# A helical minibinder against a probable phosphoheptose isomerase

The starting design is a 64-residue minibinder that lays two helices across a mostly helical face of its target, a probable phosphoheptose isomerase from Methanomicrobiales. All structures and binding effects here are computed, and none is measured.

Target: MREGITSAFREHLSVLGAVAADERLVDAIAAVAGCIAGSFEGGNRVYLFGCGGSAADAQHIAAEFVNKLKMMRKGLPAAALTTDTSVLTAIGNDVSFDRIFSRQVESFVSAGDVVVGISTSGTSPSVVNGLSAAKELGATTVLLTGSAVTGIPGVTDYTISVPSRETPRVQEAHIVIAHIICELVEESLFAR

Starting binder: VERQIRATKRRLRRLWRENHRLFKLNYNNGGAYRPQIAAVLRQIRATKQRLFALEDEEERLAAQ

Co-folded model of the target and the binder:
Amino acid sequence: MREGITSAFREHLSVLGAVAADERLVDAIAAVAGCIAGSFEGGNRVYLFGCGGSAADAQHIAAEFVNKLKMMRKGLPAAALTTDTSVLTAIGNDVSFDRIFSRQVESFVSAGDVVVGISTSGTSPSVVNGLSAAKELGATTVLLTGSAVTGIPGVTDYTISVPSRETPRVQEAHIVIAHIICELVEESLFAR
Amino acid sequence: VERQIRATKRRLRRLWRENHRLFKLNYNNGGAYRPQIAAVLRQIRATKQRLFALEDEEERLAAQ
């Protein structure tokens, strides 16, 4: 039991160390932060979605934009598409689970918005369909994903691939990266 | 003051569009545009600081 605990921490630290040392990943994180900051400055919005733990991540990060992270400032317009159980169950029941995000994207997203899909596998049909719909509408599309995923051809503008195949390790890194993005966006828009 | 604020906001939007273009190029070209990104980010920061100062002045004048 104790060795399993210390092994999990070592794996976590190794994955985050690899992210921090990878110049391409750091560049992608900066690009996503810059894109989001520019979108907010232009009066556009951010939408986030994912399944399971990634659904919780989506609403967690939306709250950091709407309320605050580290700075007292005005709210920024972000929303998770993972929280309205009436919408999710109606679409899942009447249309398809694969459409639970794309139907909402079609209703809310405008050109110039940023849409963030979170999928550790990179293959969740609901996330793929949501990002596809966002791309068609002229939004910038971002995928947070795991090892060996380079993106969805013709769909994703930016892909941040955490170098792990272990879902818990990938999700831990996703929330770290998303918090860093929030910090960079706050600094870019509000630092005096 | 109001004219200066509008002009500063227009410049800021242009800088953010250029920034977005450079980040996308940098992402797609192995980091080849880092110096150009750094330059645009400096201009954005300077333009933001000017906008803050102008908005603070506008607020003072409106309180009179």

On binder helix 1, W16, H20 and F23 lie along the target helix spanning A30 to G38, L12 leans on target E41, and K24 and Y27 reach the stretch from D157 to T159. On helix 2, R34 pairs with target E23 and D27, while K48, Q49, F52 and D56 meet the target's C-terminal residues, L189 to R192.

Each variant is built on the incumbent, the best design so far, and compared with it. Mutations always refer to the binder.

## K24L and Q49Y

Modeling suggests that, with K24L and Q49Y, the binder loses affinity for the target. On helix 1, K24 forms a salt bridge with target D157, though it also sits near the like charge of K135. Leucine gives up both for packing and a backbone hydrogen bond with Y158. On helix 2, tyrosine keeps Q49's contact with target R192 but drops its hydrogen bond to the A191 backbone. The lost polar contacts may outweigh the new ones, but the cost cannot be assigned to either mutation. Neither is kept.

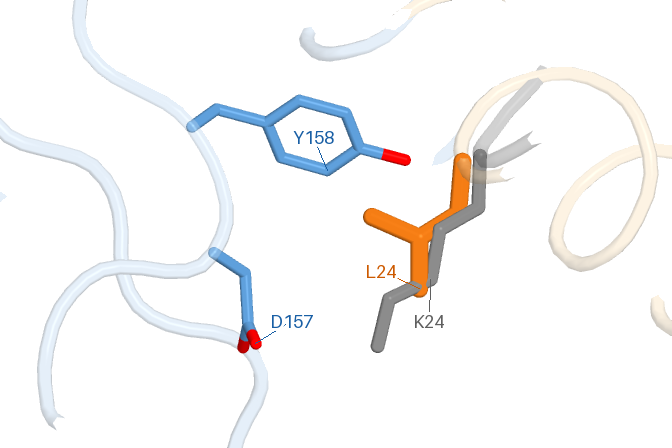
K24L beside target D157 and Y158, with the old side chain in gray, the new one in orange and target residues in blue. Throughout, dashed lines are the polar contacts of just the one model drawn; the discussion ignores those that don't recur across predictions.

## E58R

For E58R, predicted affinity shows no real departure from the incumbent. Neither glutamate nor arginine makes lasting contact with the target from this spot late in helix 2, which probably explains why reversing the charge matters so little. The incumbent stays.

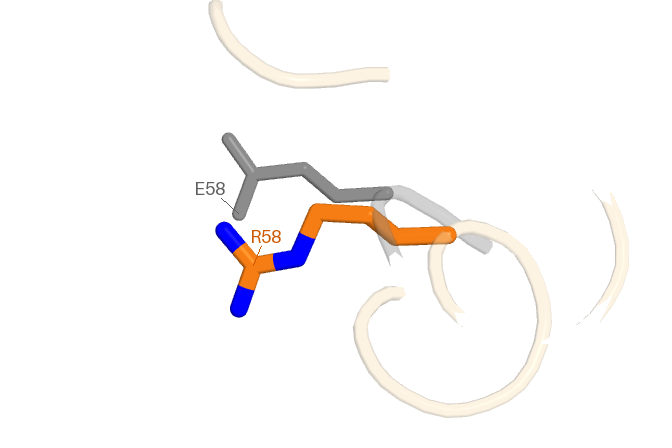
E58R, with no target residue near enough to be drawn.

## L12R

The computed outcome for L12R, relative to the incumbent, is a loss. Arginine preserves this helix 1 position's packing against target E41 and adds a salt bridge to it. However, binder K48 loses its own bridge to E41, and its hydrogen bonding shifts from the backbone of target L189 to that of E187, S188 and A191. The new arginine seems to compete for an acid that already has a partner. L12 stays.

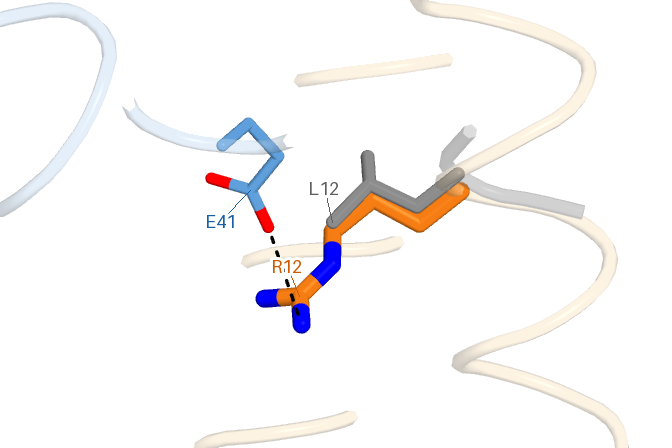
L12R next to target E41.

## K48I

K48I is a large predicted loss for binding. From helix 2, lysine pairs with target E41, donates a hydrogen bond to the L189 backbone and rests against that residue. Short, branched isoleucine has neither the charge nor a side-chain donor, which may be why the variant cannot be placed reliably on the target. It is discarded.

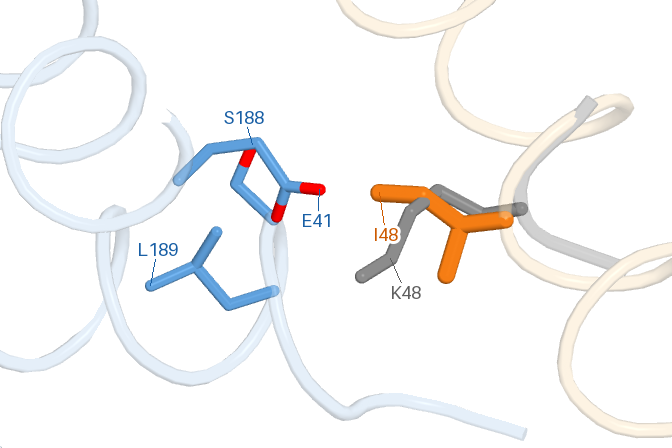
K48I among target E41, S188 and L189.

## F52M

Modeling suggests that F52M costs the binder much of its affinity. The F52 ring on helix 2 lies against target F190 and R192, and with methionine no dependable complex emerges. A flexible chain, even a hydrophobic one, is likely a poor substitute for that flat, rigid shape. F52 is retained.

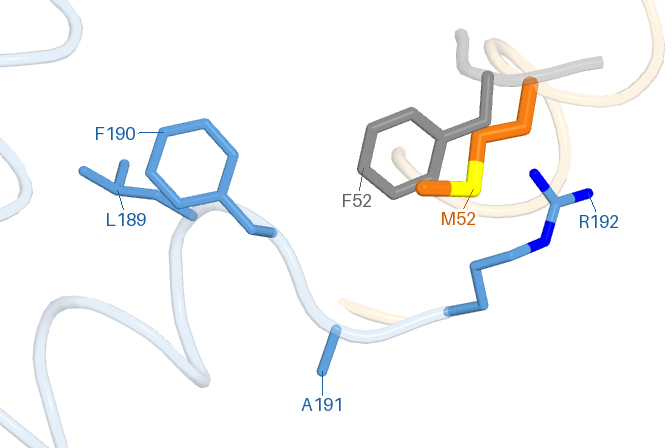
F52M beside target L189, F190, A191 and R192.

## Y27R

For Y27R, predicted affinity declines steeply from the incumbent. This helix 1 tyrosine nestles against target A28 and Y158 and hydrogen-bonds to the T159 backbone. Arginine can donate hydrogen bonds too, but its charge and shape may suit this niche badly. The binder's placement becomes uncertain, and the mutation is dropped.

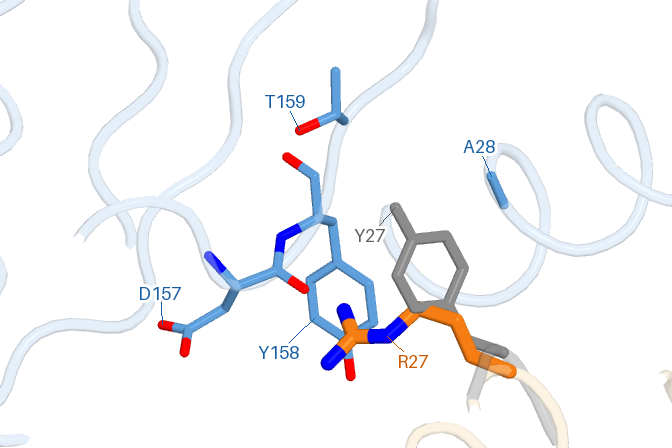
Y27R, laid onto the earlier design's pose, with target A28, D157, Y158 and T159.

## N19Q

Against the incumbent, the computed outcome for N19Q is a loss. Both amides only graze target G34 from helix 1, so the local contact does not explain it. Elsewhere, binder W16 loses touch with target G34, and binder F52 with target F190. The extra methylene may nudge the binder out of its fit. N19 stays.

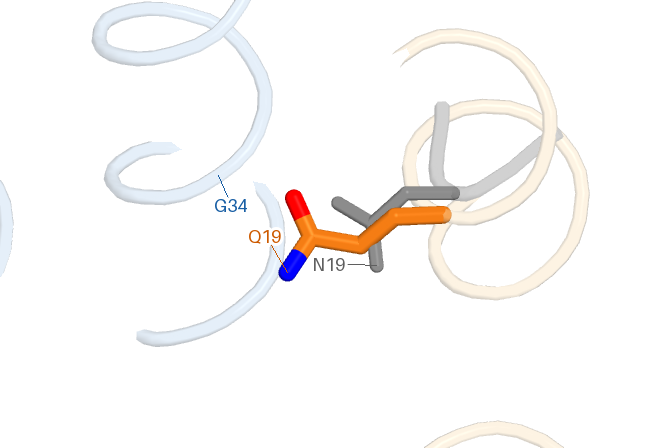
N19Q near target G34.

## K9E and K48R

K9E with K48R is a predicted gain for binding. Position 9 on helix 1 has no persistent target contact with either residue. R48 reproduces the lysine's salt bridge to target E41, along with its backbone hydrogen bond and packing at L189, so the contacts alone do not account for the gain. Arginine's broader charged group might serve these partners better, or E9 might stabilize an arginine-rich helix, but the effects are not separated. Both mutations enter the new incumbent.

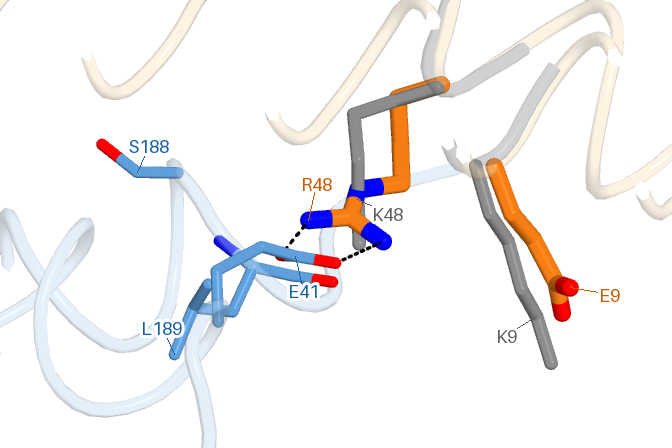
K48R, made together with K9E, with target E41, S188 and L189.

## R34I

Modeling suggests that R34I sharply weakens binding. Near the start of helix 2, R34 forms salt bridges with target E23 and D27. Isoleucine cannot answer these acids, and the variant has no trustworthy docked position, suggesting that the charge pairing secures this end of the binder. R34 is kept.

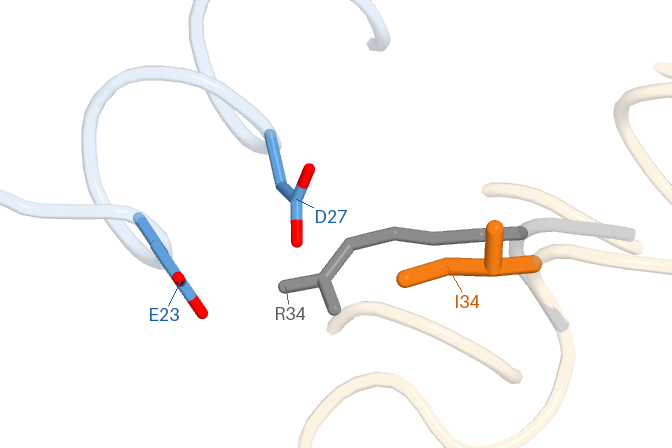
R34I facing target E23 and D27.

## F52L

For F52L, predicted affinity falls far below the incumbent's. Leucine offers hydrophobic bulk to target F190 and R192, but it is shorter than phenylalanine and has no flat face. As with methionine, the binding mode is left unresolved, so hydrophobicity alone appears insufficient. The incumbent stands.

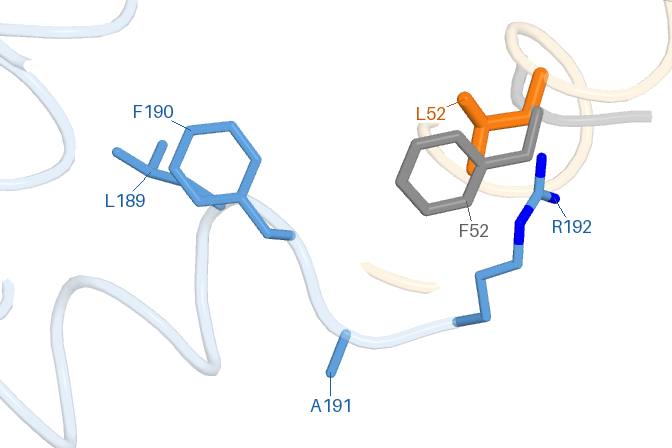
F52L with target L189, F190, A191 and R192.

## Y27F and D56M

The computed outcome for Y27F with D56M, relative to the incumbent, is a large loss. Phenylalanine keeps the ring at position 27 but lacks the hydroxyl, the likely donor to the target's T159 backbone. Methionine removes the charge that pairs D56, on helix 2, with target R192. No reliable complex is predicted, and either mutation or both could be responsible. Neither carries forward.

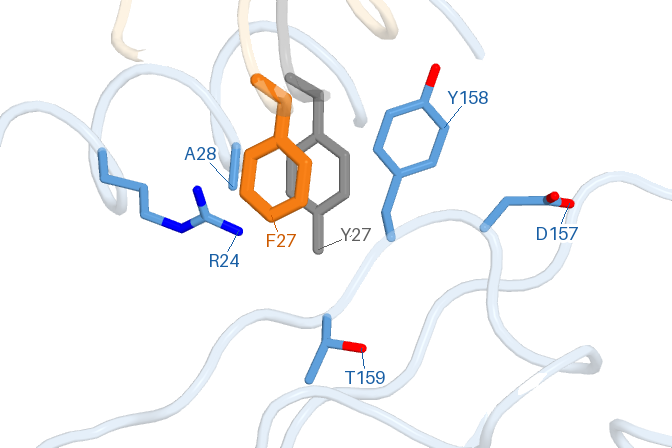
Y27F with target R24, A28, D157, Y158 and T159.

## F23K

F23K is a large predicted loss for binding. In the incumbent, F23 on helix 1 covers target A30, A31 and G34, small residues with no charge to offset a lysine's. Bringing a positive charge onto this patch may be what leaves the variant without a convincing position on the target. The mutation is discarded.

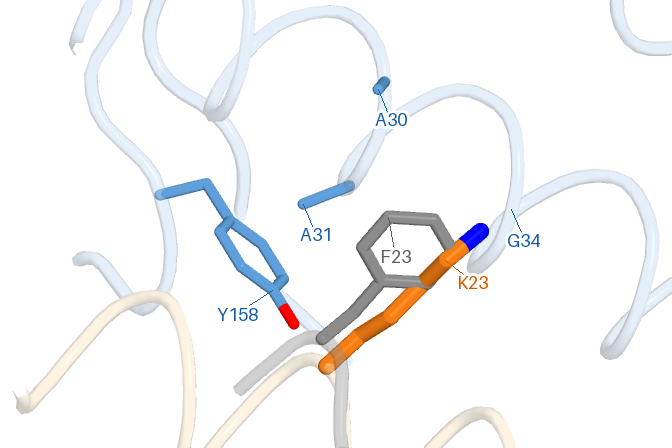
F23K beside target A30, A31, G34 and Y158.

## F52Y

Modeling suggests that, with F52Y, the binder loses much of its affinity. Tyrosine preserves the ring that meets target F190 and R192 and adds only a hydroxyl, yet the complex can no longer be modeled with confidence. The site may lack room or a partner for that polar tip. F52 stays.

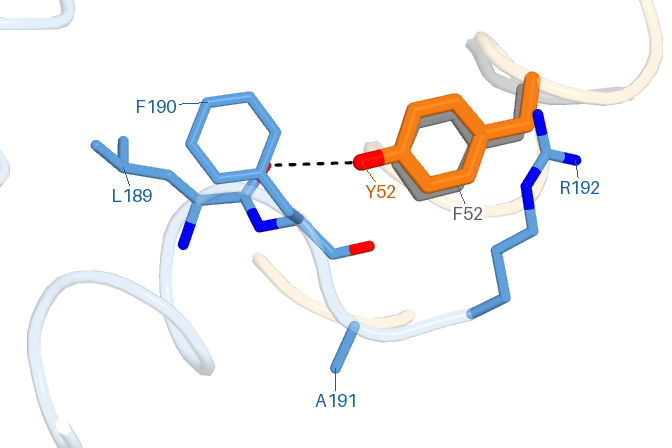
F52Y with target L189, F190, A191 and R192.

## F52A and D56E

For F52A with D56E, predicted affinity drops sharply from the incumbent. Alanine removes the ring lying against target F190 and R192, while glutamate keeps the charge that pairs with R192 but extends its reach. The variant finds no clear binding position. The other substitutions at 52 make the missing ring a likely cause, though D56E is not tested alone. Neither is kept.

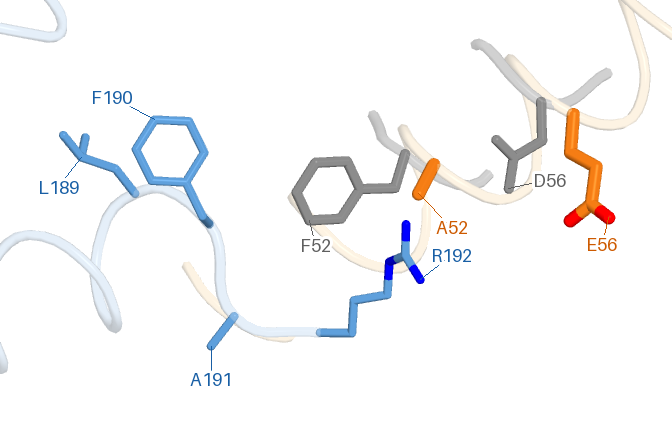
F52A and D56E near target L189, F190, A191 and R192.

## F23Q

Against the incumbent, the computed outcome for F23Q is a gain. Glutamine touches only target A31, where phenylalanine also covers A30 and G34, so the contacts offer no direct explanation. Taken with F23K, the result suggests that this position can do without a ring and suits a slimmer, neutral side chain. The variant becomes the incumbent.

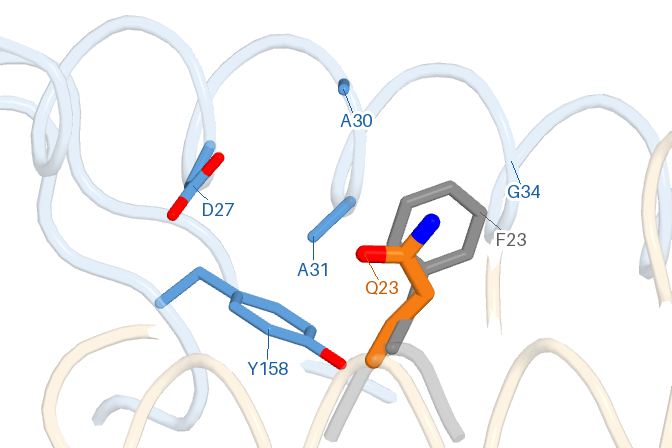
F23Q with target D27, A30, A31, G34 and Y158.

## The resulting design

The best design carries K9E, F23Q and K48R. Its predicted binding is far better than the starting design's, and its interface is modeled with confidence. Binder R45, though never mutated, now hydrogen-bonds to the backbone of target A191 and R192.

Final binder: VERQIRATERRLRRLWRENHRLQKLNYNNGGAYRPQIAAVLRQIRATRQRLFALEDEEERLAAQ

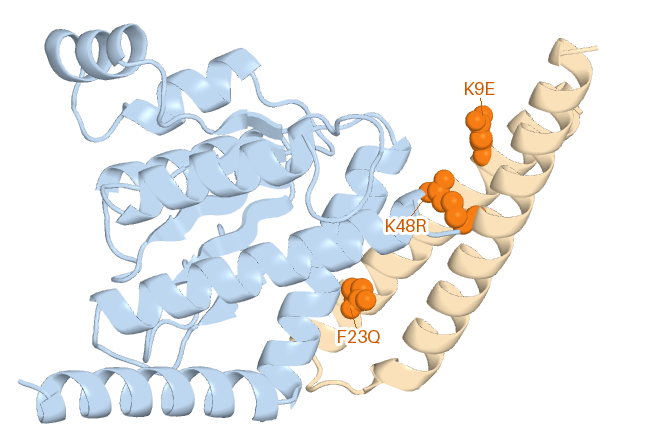
The final complex, with the target in pale blue, the binder in pale orange and the side chains that differ from the start as orange spheres.

## What this target wants from a binder

The predictions favor long, positive side chains facing the target's acids: arginine at binder position 34 for E23 and D27, and arginine or lysine at 48 for E41 and the L189 backbone. They favor phenylalanine at 52, against target F190 and R192, and tyrosine at 27, against A28, Y158 and T159. Neutral glutamine is preferred at 23, leucine at 12 and asparagine at 19.

W16 and H20 line the target helix but are untested. K24, Q49 and D56 make polar contacts that seem worth keeping, although each is changed only alongside another mutation.

The predictions argue against isoleucine at 34 or 48, a positive charge at 23 or 27, and an arginine at 12 that could compete for target E41. Even close relatives of phenylalanine fare poorly at 52, whereas position 58, away from the interface, tolerates a charge reversal.